# Mutating a minibinder against a Ruminococcus 4'-phosphopantetheinyl transferase family protein

Target sequence: MCYTVTSIYAVKIPERLDNNNGRREHKAGRMLLNYGLREMYGLEPDDGLVEQGPSGKPHLVNYPKIHFNISHSGGYAVCAIGPEPVGVDIEFWRALDYGRLAGKAFAEEEKKELESSCDPQRFFFDRWVEKESYLKWKGTGITRDMKEIDCLDGWNCHFELSEGCSCAIWSEKPMKLKICNIDYYELFEDDRMQ

Starting binder, 81 residues: MEEEEEERESALEVIAFFVERIIKRYGRNFDPIVEALKNLLPDEVRKYSPEVREIIRDLLSEYGDDDESQVDKIIKRLKEE

Structure prediction before any mutation:
Amino acid sequence: MCYTVTSIYAVKIPERLDNNNGRREHKAGRMLLNYGLREMYGLEPDDGLVEQGPSGKPHLVNYPKIHFNISHSGGYAVCAIGPEPVGVDIEFWRALDYGRLAGKAFAEEEKKELESSCDPQRFFFDRWVEKESYLKWKGTGITRDMKEIDCLDGWNCHFELSEGCSCAIWSEKPMKLKICNIDYYELFEDDRMQ
Amino acid sequence: MEEEEEERESALEVIAFFVERIIKRYGRNFDPIVEALKNLLPDEVRKYSPEVREIIRDLLSEYGDDDESQVDKIIKRLKEE
């Protein structure tokens, strides 16, 4: 029995560049998609025709069997690309009232785990990206209560990107992950100092 | 009085976190945005309506949508029962 392979392309925006209210991260995610489509499938930009589905999840109209999902946070962007539907989410940690957040998004058992955790910040964001990647994997127009996302159908895996960042991917079946770190200037040569 | 201001600031940080993530998840598909916000923040949206409006407006402008009437429609729907 063979596992399918999903590539996760990742890029860090250089600290010297203005993130322009997150617009560089957003563009970087789309450039990672273009990069990966070329590397994996020989496709050029715009060949796939990206449109949003009913739930807002983007997809390739012209190649519906190629699946991808994009996330960005904290000056990083990632794009997961492969033959199976996936959801990916990355979140850099922030100081917040995790008790109040969990009161809205976590089931009672998860709130108890958070309260007893020796690292509540990491616990909150690890669980959060699991729930978000699940929702992005489903990609449906039906909004599921975040508290109900604790009975897991499918497969999830955390991956590492940077200190202080929680990262997860979700799919229907187990898969092999190939992490591909891309230099920002390979995507945006014109932003290189001249 | 300071406790009320701290409670308000904490509530607004939590609201901003959820609004930001919900809009990132659904983009410009307003129906699921309204549904998700009603499920997660029903009382908060009513109590802090002006602040939620500004958060949504700022986020939607990142998608090139500066249509104030769209923001007003979302807020109106969030307040409906």

The site is a hydrophobic patch formed by target Leu96, Leu101, Phe124, Phe125 and Trp128. Arg100 and Lys104 flank one side, Glu91 and Glu132 another, and the Thr140–Arg144 loop lies nearby. The binder lays its first helix across the patch. All structures and outcomes here are computed, and experiments might show something different.

## p.Val14Glu + p.Phe18Ile

This variant is predicted to be strongly affinity-lowering. Binder Glu14 adds a salt bridge to target Arg100, but brings a charge against Leu101. Binder Ile18 still reaches Leu101 and Lys104 but loses the phenyl ring's contacts with Ala105 and Trp128. Poorer hydrophobic packing probably outweighs the new ion pair.

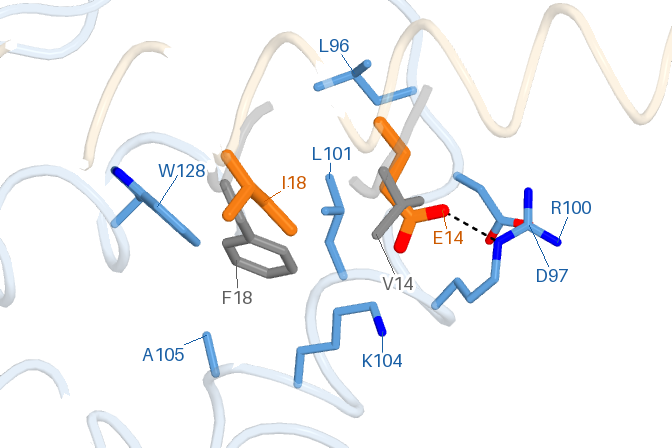
Close-up of p.Val14Glu + p.Phe18Ile near target Arg100, Leu101 and Trp128, with old side chains gray, new ones orange and target residues blue. Throughout, dashed lines are the polar contacts of just the one model drawn; some don't hold up in repeat predictions, and the text doesn't count them.

## p.Phe17Met + p.Glu44Arg

Against the target, this variant is predicted to perform far worse than the parent sequence. No reliable pose emerges, so only the old contacts can guide us. Binder Phe17 filled the hydrophobic patch, which a flexible methionine may do poorly. Binder Glu44 paired with target Lys104, which arginine would be expected to repel.

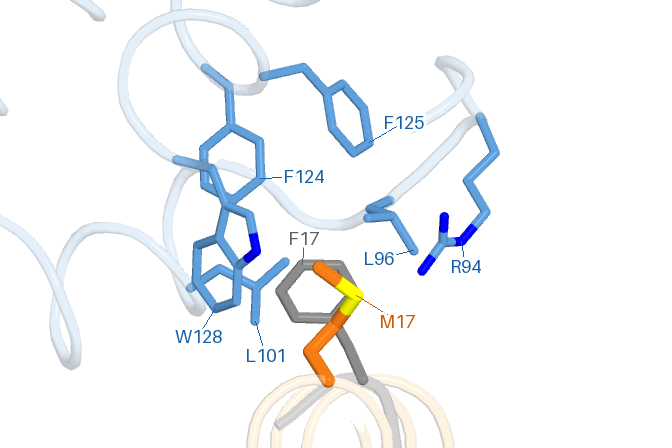
Position 17 in p.Phe17Met, with target Leu96, Phe124, Phe125 and Trp128.

## p.Phe18Tyr + p.Asn39Glu

This binder is a comparable hit to the parent sequence in the model, and is not kept. Binder Tyr18 retains the ring's contacts and hydrogen-bonds to the backbone of target Leu101. Binder Glu39 sits more closely against Thr143, while Phe17 loses target Phe125. Position 18 apparently has room for a hydroxyl.

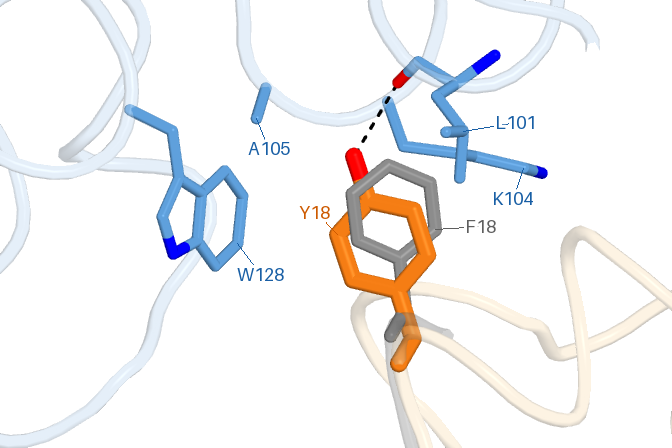
The p.Phe18Tyr site beside target Leu101, Lys104, Ala105 and Trp128.

## p.Val14Arg + p.Phe17Tyr

Introducing these mutations is expected to lower binding sharply. The binder cannot be placed with confidence. Its Val14 lay against target Arg100 and Leu101, where arginine would meet a like charge, and Tyr17 would carry a hydroxyl into the hydrophobic patch. Either could be responsible.

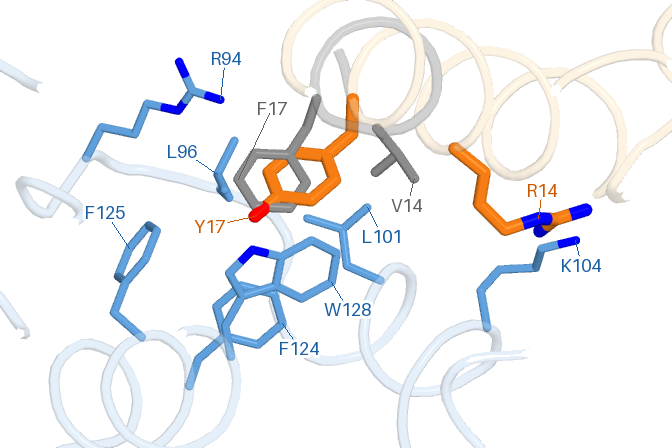
Close-up of p.Val14Arg + p.Phe17Tyr near target Leu96, Leu101 and Trp128.

## p.Ser10Gly + p.Glu13Leu + p.Lys24Tyr

The binder bearing these mutations underperforms the parent sequence in the prediction. Binder Gly10 gives up serine's hydrogen bonds to target Asp97 and Arg100, and may loosen the helix. Binder Tyr24 still rests against target His72 but loses the hydrogen bond to its backbone. Leu13, like the glutamate before it, only grazes target Leu96. The lost polar contacts are a plausible cause.

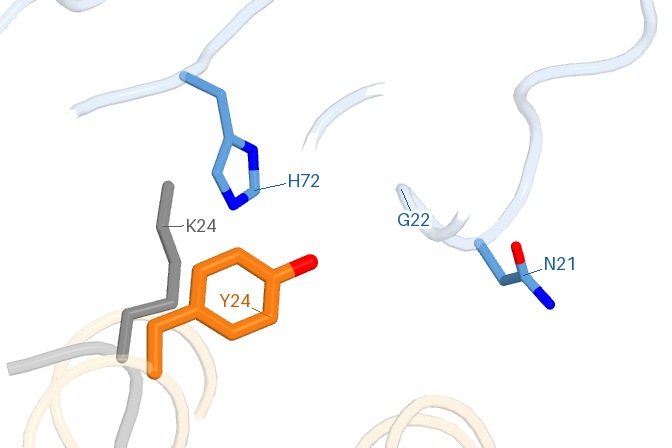
The p.Lys24Tyr site with target Asn21, Gly22 and His72.

## p.Pro32His + p.Leu40Tyr

This variant is computed to be affinity-preserving, and the parent sequence stays. Binder His32 remains at the fringe of the interface. Binder Tyr40 keeps leucine's contacts with target Lys104 and Met146, and adds hydrogen bonds involving Lys104 and the backbone of Arg144 and Met146. These may merely replace bonds to water.

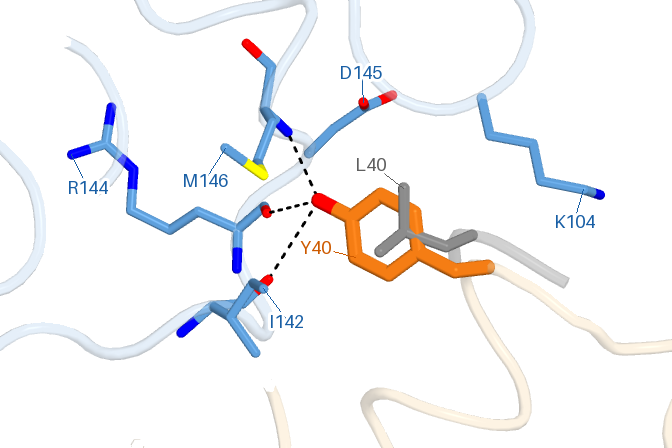
Close-up of p.Leu40Tyr with target Lys104, Arg144 and Met146.

## p.Phe17Trp + p.Glu44Asp

Against the target, this variant is predicted to perform better, and it becomes the parent sequence. Binder Trp17 keeps phenylalanine's hydrophobic partners and extends to target Glu91. The shorter Asp44 preserves the salt bridge to target Lys104. Fuller coverage of the patch by the indole is the likeliest explanation, although neither mutation is tried alone.

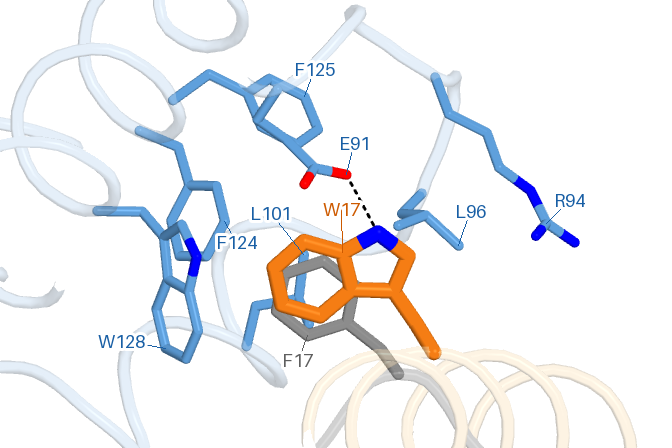
The p.Phe17Trp site among target Glu91, Leu96, Leu101, Phe124, Phe125 and Trp128.

## p.Arg21Gln + p.Pro32Lys + p.Asn39Phe

This binder is a stronger predicted hit than the parent sequence, and all three mutations are carried forward. Binder Gln21 trades arginine's salt bridges with target Asp89 and Glu91 for hydrogen bonds to Glu91 and Trp128, while binder Lys24 now pairs with Glu91. Phe39 exchanges a hydrogen bond to the backbone of target Ile142 for packing against Thr143 and Arg144. Lys32 only brushes target Pro54 and Ser55. The gain could come from the rearranged polar network, the added ring, or both.

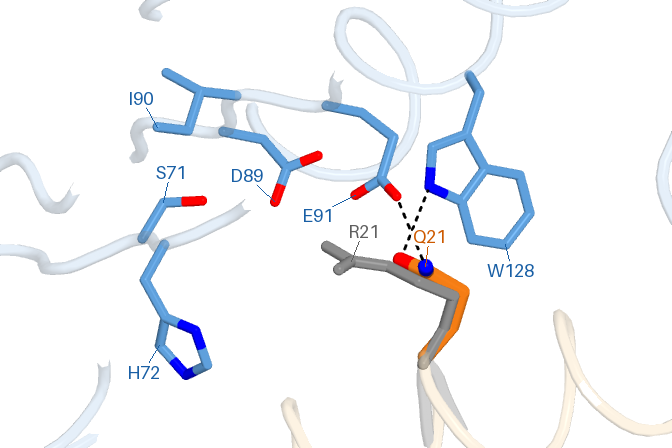
Close-up of p.Arg21Gln with target Asp89, Glu91 and Trp128.

## p.Glu35Arg + p.Leu41Val

Introducing this pair is expected to lower binding. Binder Leu41 leaned on target Lys104, and the shorter valine makes no lasting contact. Position 35 stays off the target with either side chain. The lost packing is the visible change, though reversing the charge at 35 could also matter.

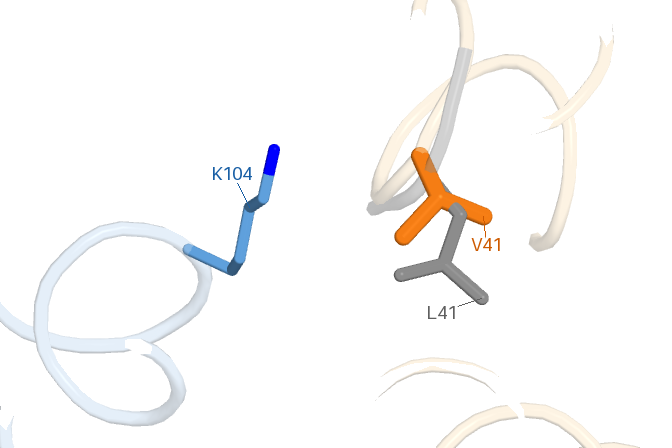
The p.Leu41Val site beside target Lys104.

## p.Arg25Glu + p.Tyr26Phe

The binder bearing this pair performs like the parent sequence in the model, and is not kept. Binder Glu25 turns a salt bridge with target Glu132 into a close pairing of like charges, but hydrogen-bonds to the Ile142 backbone. Binder Phe26 loses tyrosine's bond to that backbone and lies against Ser55, Gly141 and Ile142. The new loop contacts may offset the repulsion.

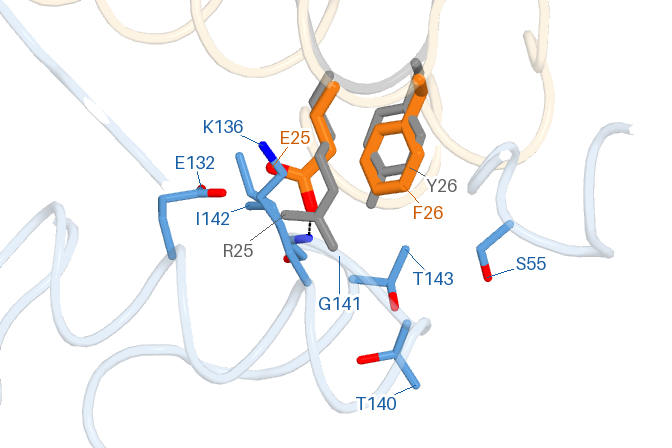
Close-up of p.Arg25Glu + p.Tyr26Phe near target Glu132, Gly141 and Ile142.

## p.Val14Leu + p.Glu35Lys

This variant is predicted to be affinity-lowering. Binder Leu14 keeps target Arg100 and Leu101 and also reaches Lys104, while binder Lys35 makes no stable contact. The contacts do not explain the decline. Leucine may crowd the site, or a positive charge at 35 may again be unfavorable.

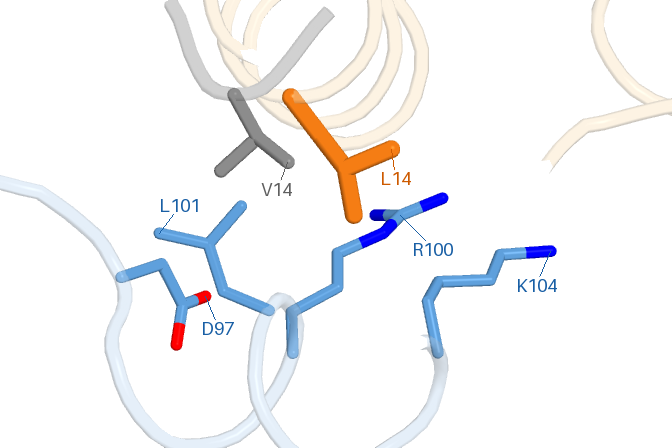
The p.Val14Leu site with target Arg100, Leu101 and Lys104.

## p.Arg25Glu + p.Tyr26Phe + p.Glu62Arg

Against the target, this variant is predicted to perform on par with the parent sequence, which is retained. Binder Glu25 and Phe26 settle against the Gly141–Ile142 loop much as before. Binder Arg62 loses glutamate's hydrogen bond to the backbone of target Gly22, but touches Asn21 and still bonds to Arg23 through its own backbone. Charge at 62 seems to matter little.

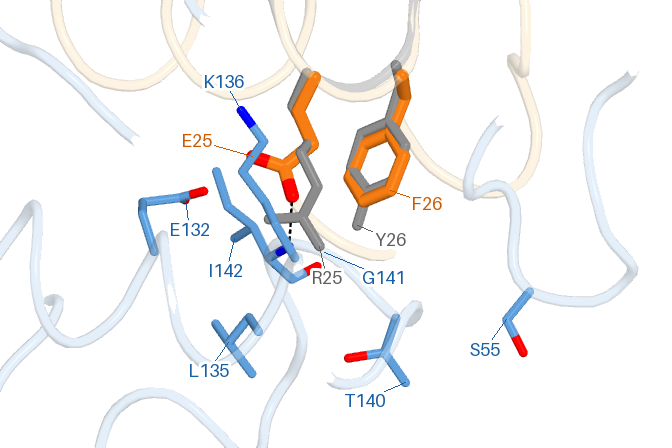
Close-up of p.Arg25Glu + p.Tyr26Phe with target Glu132, Lys136 and Ile142.

## p.Ser10Ala + p.Phe18Glu + p.Lys24Pro

This binder is a far weaker predicted hit than the parent sequence. Binder Ala10 cannot hydrogen-bond as serine did to target Asp97 and Arg100. Glu18 gains a salt bridge to target Lys104 but abandons Ala105 and Trp128. Pro24 loses target His72 and Glu91, and probably distorts the first helix. Any of these could contribute.

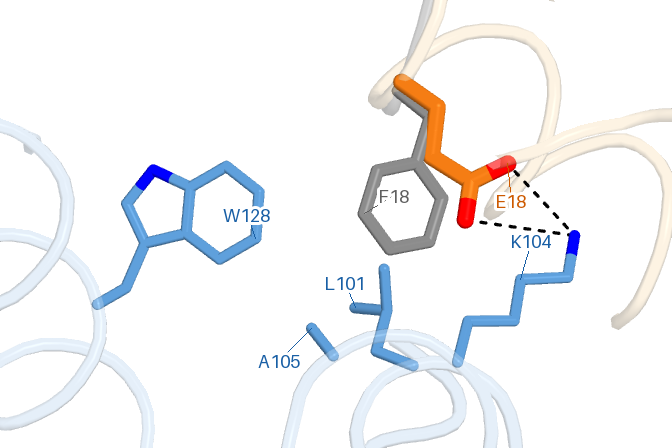
The p.Phe18Glu site beside target Leu101, Lys104, Ala105 and Trp128.

## p.Tyr26Phe + p.Lys32Arg

Introducing these mutations is expected to leave binding intact, and the parent sequence stands. Binder Phe26 again drops the hydrogen bond to target Ile142 while lying against Gly141 and Ile142. Binder Arg32 rests on Ser55 and Gly141, where lysine made only glancing contact. The hydroxyl at 26 looks dispensable.

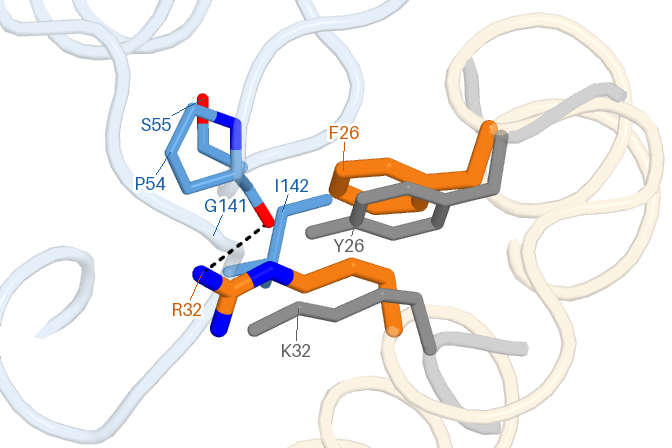
Close-up of p.Tyr26Phe + p.Lys32Arg with target Ser55, Gly141 and Ile142.

## p.Arg25Glu + p.Phe39Leu + p.Glu62Tyr

The binder bearing these mutations matches the parent sequence in the prediction, and is not adopted. Binder Glu25 again sits near target Glu132 and touches Ile142. Leu39 keeps target Thr143 but loses Arg144, and Tyr62 replaces hydrogen bonds with packing against target Asn21 and Gly22. These positions appear tolerant, at least in combination.

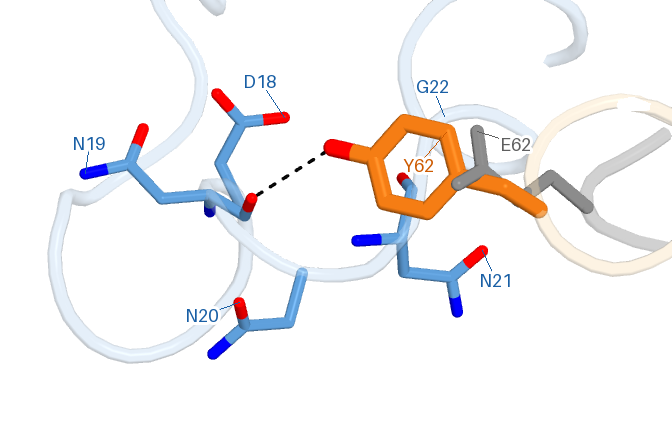
The p.Glu62Tyr site with target Asn21 and Gly22.

## The final design

The best design carries p.Phe17Trp + p.Arg21Gln + p.Pro32Lys + p.Asn39Phe + p.Glu44Asp. It is predicted to improve on the starting binder, with a confidently modelled interface.

Final sequence: MEEEEEERESALEVIAWFVEQIIKRYGRNFDKIVEALKFLLPDDVRKYSPEVREIIRDLLSEYGDDDESQVDKIIKRLKEE

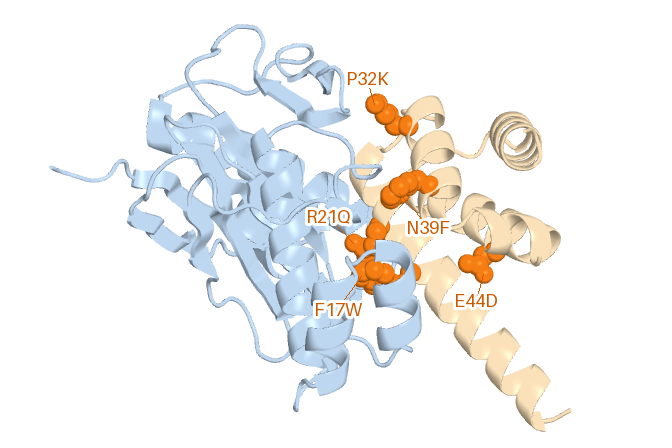
The whole final complex, with the target pale blue, the binder pale orange and side chains that differ from the start as orange spheres.

## What this target wants

Because the mutations came in groups, preferences at single positions are inferences. The predictions favor an aromatic core on the binder's first helix: tryptophan at 17 in the hydrophobic patch, phenylalanine or tyrosine at 18 reaching target Ala105 and Trp128, and a compact valine at 14 against Arg100 and Leu101.

Around that core, they favor binder Ser10 bonding to target Asp97 and Arg100, Gln21 to Glu91 and Trp128, and Lys24 to His72 and Glu91. Target Lys104 is best met by leucine at binder position 41 and an acidic residue at 44. Binder positions 25, 26, 32, 39 and 62 accept some variety.

The predictions argue against losing the ring at 17 or 18, tyrosine at 17, charged or bulkier residues at 14, glycine or proline in the first helix, and positive charge at 35 or 44. New salt bridges do not appear to repay disruption of the hydrophobic core.